Student: An aspartate on a helix of archaeal chemotaxis protein CheY meets two heavy-chain loops of our antibody Fv.
The target is: MAKILVVDDSFDDLETIKQVLETKKHEVTVATNGAQALNAAKITNFDLILLDIQMPTLSGYDLIGLLKEKMNGRTKVVFVSIIPRREADLTEVDGFIQKPFSPKAVLEEVGRMLAA
The starting design is: VH: EVQLQESGPSLVKPSQTLSLTCSVTGDSSSRKTFSWIRKFPGNKLEYMGYIASSDATYYHPSLKSRISITRDTSKNQYYLQLNSVTTEDTATYYCASHLLGVWGAGTTVTVSS VL: DIVLTQSPATLSVTPGDSVSLSCRASQSVDEFVHWYQQKSHESPRLLIKYADKLVSGIPSRFSGSGSGTDFTLSINSVETEDFGMYFCQQFLNNPWTFGGGTKLEIK
How should I read the changes?

Tutor: Structures and outcomes alike come from computed predictions of the interface, not measurements. That aspartate is Asp12. Target residues have no prefix, while H: and L: mark the binder's heavy and light chains, each numbered sequentially. Every step is compared with the current lead, initially the starting design.

Student: What does H:S53R do?

Tutor: Predicted affinity decreases. In CDR-H2, H:Ser53 hydrogen-bonds to Ser10. Arginine instead rests against Ser10 and reaches Asp9 with a salt bridge and a backbone hydrogen bond, while H:Ala56 loses Pro100. Accommodating its bulk may cost more than the new bonds return.

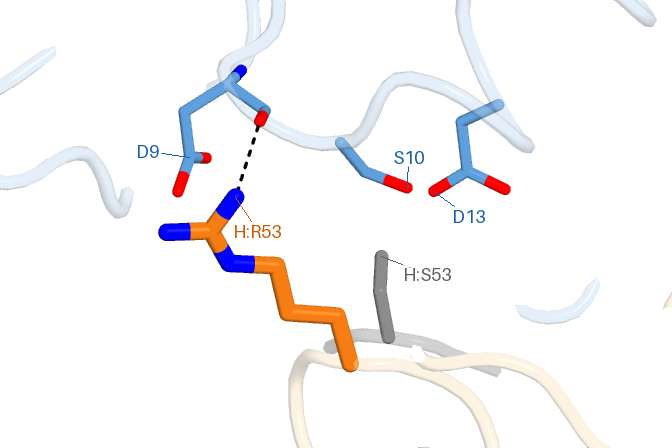
H:S53R beside Asp9, Ser10 and Asp13, with the old side chain gray, the new one orange and target residues blue. These views use one predicted model apiece and draw its polar contacts as dashes; the text goes by what most predictions agree on, which may be fewer bonds.

Student: And L:Y50H?

Tutor: Computed binding goes down. L:Tyr50 in CDR-L2 lies against Gln19 and Thr23. Histidine keeps only Gln19, perhaps because its smaller ring cannot span both.

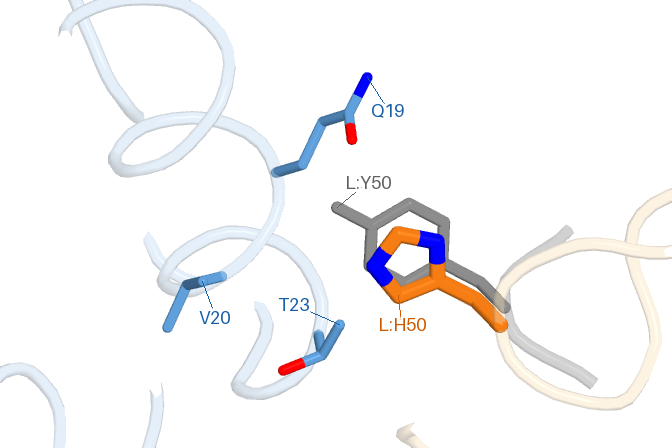
L:Y50H with Gln19, Val20 and Thr23.

Student: What about L:Y50P?

Tutor: It is inferior by the score. Proline also keeps Gln19 and loses Thr23, and H:Ala56 parts from Lys99. Again, tyrosine's reach seems useful.

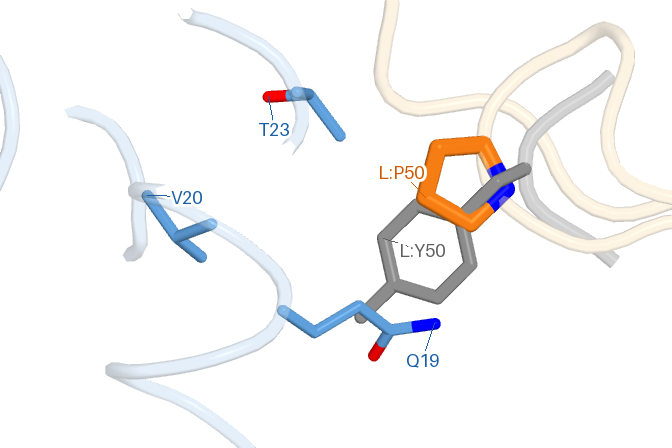
L:Y50P with Gln19, Val20 and Thr23.

Student: How does H:S53G fare?

Tutor: Predicted binding is about the same, so serine stays. Glycine gives up the Ser10 hydrogen bond and has no lasting target contact, suggesting that this bond contributes little.

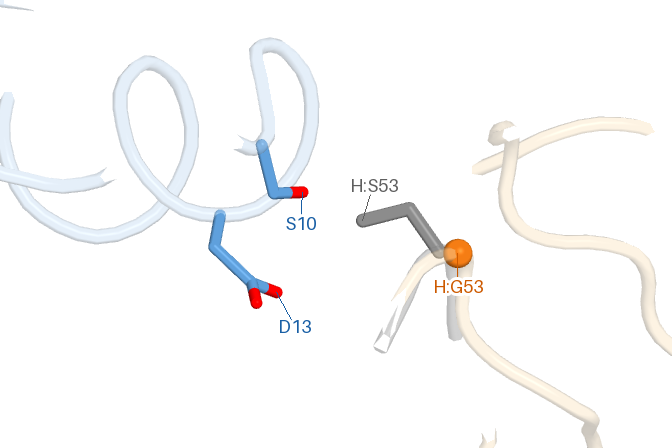
H:S53G near Ser10 and Asp13.

Student: What happens with L:F32Y?

Tutor: The modelled interface deteriorates sharply. L:Phe32 in CDR-L1 nestles among Val20, Thr23, Pro103 and Leu107. With tyrosine, the complex cannot be placed reliably, so its contacts are unknown. This largely nonpolar patch may have neither room nor a bonding partner for the added hydroxyl.

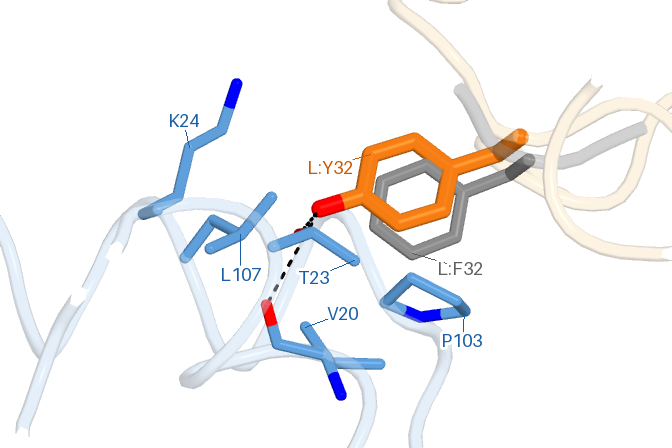
L:F32Y with Val20, Thr23, Lys24, Pro103 and Leu107.

Student: And H:D55E?

Tutor: Computed binding holds level, and the change is not kept. Either acid in CDR-H2 only grazes Ile82. Elsewhere, L:Glu31 settles against Thr23, and H:Thr33 loses its side-chain hydrogen bond to Asp12.

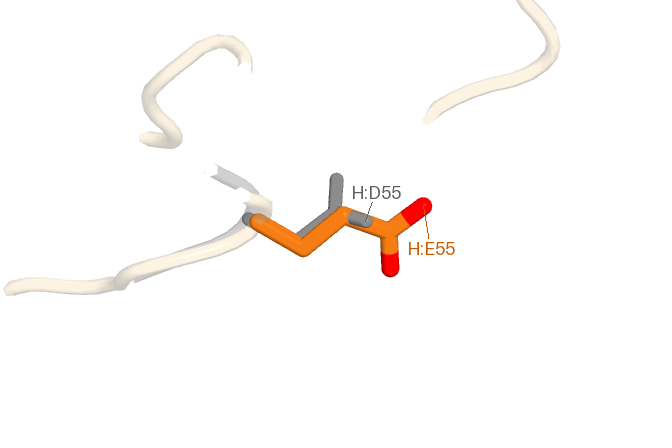
H:D55E, with no target residue close enough to draw.

Student: What does L:E31L do?

Tutor: Predicted affinity increases, making this the current lead. Glutamate at this CDR-L1 position hardly reaches Thr23, whereas leucine packs against it. A nonpolar side chain probably suits the threonine's methyl group better than a charged one does.

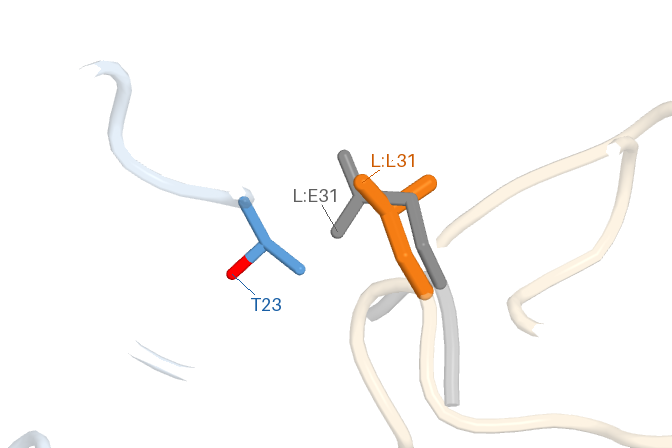
L:E31L beside Thr23.

Student: How about L:L92Y?

Tutor: The modelled interface improves, and the change joins L:E31L in the current lead. Both leucine and tyrosine in CDR-L3 touch Pro103 and Lys104 and form a backbone-to-backbone hydrogen bond with Lys104. H:Ala56 loses Pro100. These contacts don't explain the gain.

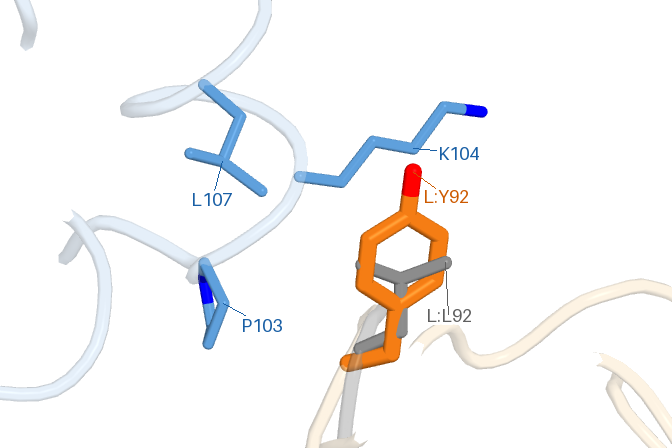
L:L92Y with Pro103, Lys104 and Leu107.

Student: What comes of H:A56V?

Tutor: Predicted affinity is essentially unchanged, so alanine stays. In the current lead, this CDR-H2 residue touches only Ile82. Valine adds Lys99 and Pro100 without evident benefit.

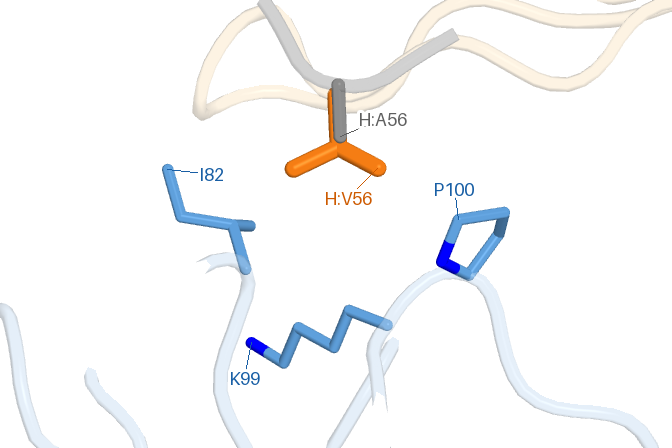
H:A56V with Ile82, Lys99 and Pro100.

Student: And H:T33A?

Tutor: Predicted binding is weaker. Like threonine, alanine in CDR-H1 lies against Asp12 and hydrogen-bonds to it through the backbone. L:Tyr50 even regains a Thr23 contact that had lapsed in the current lead, so the contacts leave the decline unexplained.

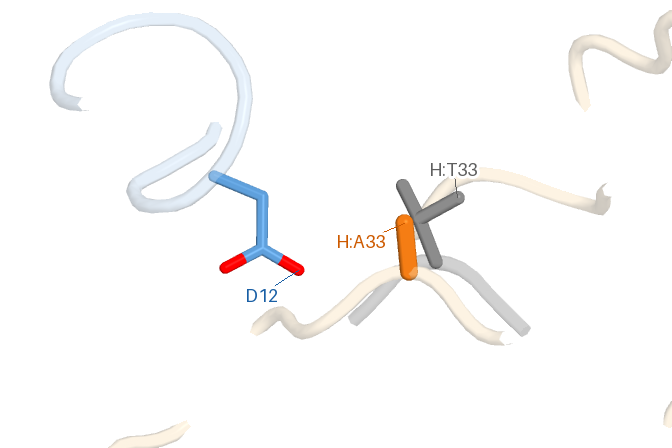
H:T33A beside Asp12.

Student: What about H:T33K?

Tutor: Computed binding goes down here too. Lysine retains those Asp12 contacts and adds a salt bridge to Asp13, while H:Lys32 comes against Asp12. Since both replacements do worse, threonine's small, branched, polar side chain may fit this spot particularly well.

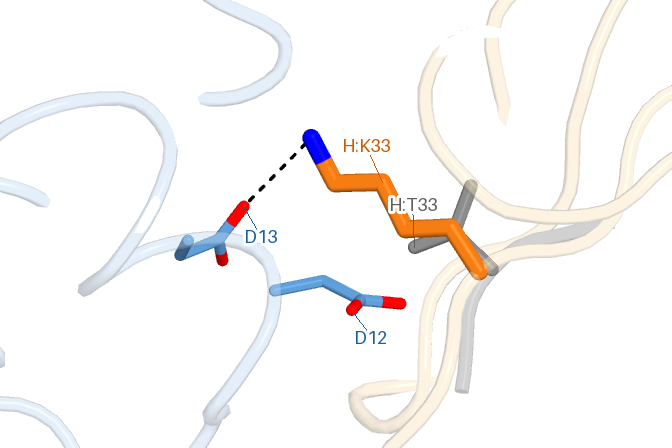
H:T33K with Asp12 and Asp13.

Student: How does H:S54I+H:H98K turn out?

Tutor: Predicted affinity decreases greatly. H:His98 in CDR-H3 rests on Asp12 and hydrogen-bonds to its backbone and to Thr16; lysine holds no stable contact. In CDR-H2, isoleucine leans on Ile82, which H:Ser54 only brushed, and L:Tyr50 gains a hydrogen bond to Gln19. Losing histidine's bonds is a plausible cause, but neither change is tested alone.

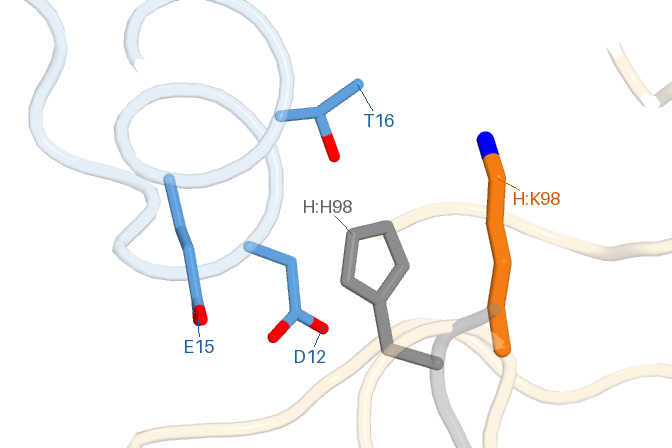
H:H98K with Asp12, Glu15 and Thr16.

Student: And H:A56M?

Tutor: Computed binding stays about level, and alanine remains. Methionine, like valine, extends the contact from Ile82 to Lys99 and Pro100. Covering more of this surface appears to earn little.

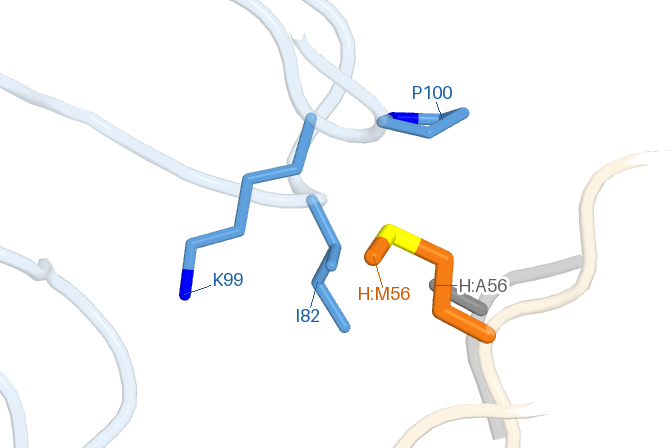
H:A56M with Ile82, Lys99 and Pro100.

Student: What does H:S54K+L:F32I do?

Tutor: The pair is superior by the score and enters the current lead. Where serine skimmed Ile82, H:Lys54 forms salt bridges with Asp9 and Asp52, lies against Gln54 and hydrogen-bonds to its backbone. L:Ile32 keeps only Pro103 of phenylalanine's partners. Meanwhile, L:Tyr50 gains a Gln19 hydrogen bond and Thr23 packing, and L:Tyr92 loses Pro103. Lysine plausibly complements the acidic loops while isoleucine keeps its own patch nonpolar, but the credit cannot be divided.

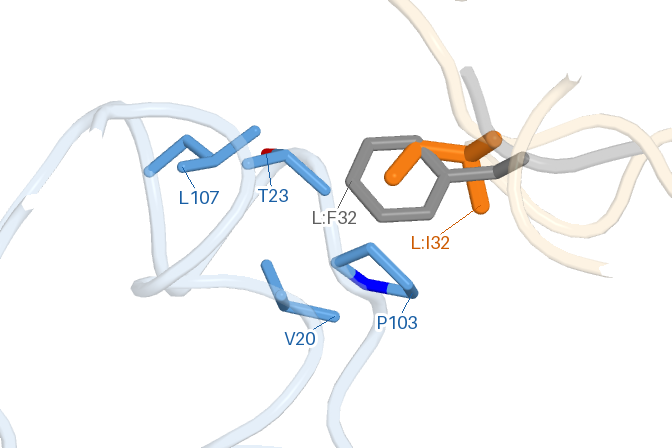
L:F32I with Val20, Thr23, Pro103 and Leu107.

Student: What about L:Y50G?

Tutor: Predicted binding is far weaker, so tyrosine stays. Glycine loses the Gln19 hydrogen bond and the packing against Gln19 and Thr23. Together with histidine and proline, it suggests that this helix face needs a side chain large enough to cover both.

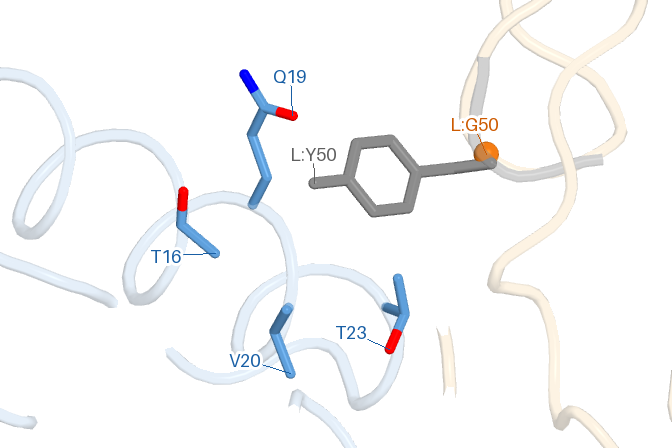
L:Y50G with Thr16, Gln19, Val20 and Thr23.

Student: Which design is best overall?

Tutor: The one carrying H:S54K+L:E31L+L:F32I+L:L92Y. Its predicted binding is far stronger than the starting design's, and its interface is confidently modelled.
Its sequence is: VH: EVQLQESGPSLVKPSQTLSLTCSVTGDSSSRKTFSWIRKFPGNKLEYMGYIASKDATYYHPSLKSRISITRDTSKNQYYLQLNSVTTEDTATYYCASHLLGVWGAGTTVTVSS VL: DIVLTQSPATLSVTPGDSVSLSCRASQSVDLIVHWYQQKSHESPRLLIKYADKLVSGIPSRFSGSGSGTDFTLSINSVETEDFGMYFCQQFYNNPWTFGGGTKLEIK

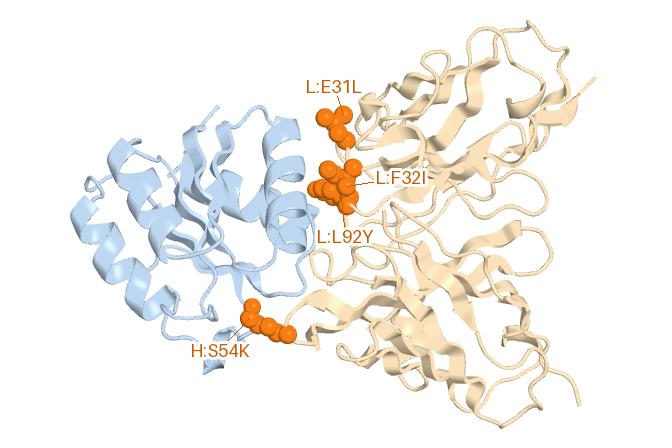
The whole final complex, with the target pale blue, the binder pale orange and side chains that differ from the start as orange spheres.

Student: So what does this target want from a binder?

Tutor: On the acidic side, the predictions favor well-placed polar groups: H:Thr33 against Asp12, H:His98 bridging Asp12 and Thr16, and a positive H:Lys54 at Asp9 and Asp52, though that lysine's benefit is seen only together with L:F32I.

On the light chain, they favor the large ring of L:Tyr50 across Gln19 and Thr23, nonpolar L:Leu31 on Thr23, a hydrophobic residue such as L:Ile32 by Pro103, and L:Tyr92 against Lys104. H:Tyr50 on Pro100, L:Phe91 on Pro103, L:Asn93 on Lys104 and the L:Asp30 salt bridge to Lys24 complete the modelled interface but are untested.

They argue against shrinking L:Tyr50, putting tyrosine at L:32, replacing H:Thr33 with alanine or lysine, placing arginine at H:53, and combining H:S54I+H:H98K. Extra contacts alone are a poor guide: new salt bridges at H:33 and H:53 come with weaker predicted binding, and added bulk at H:56 makes little difference.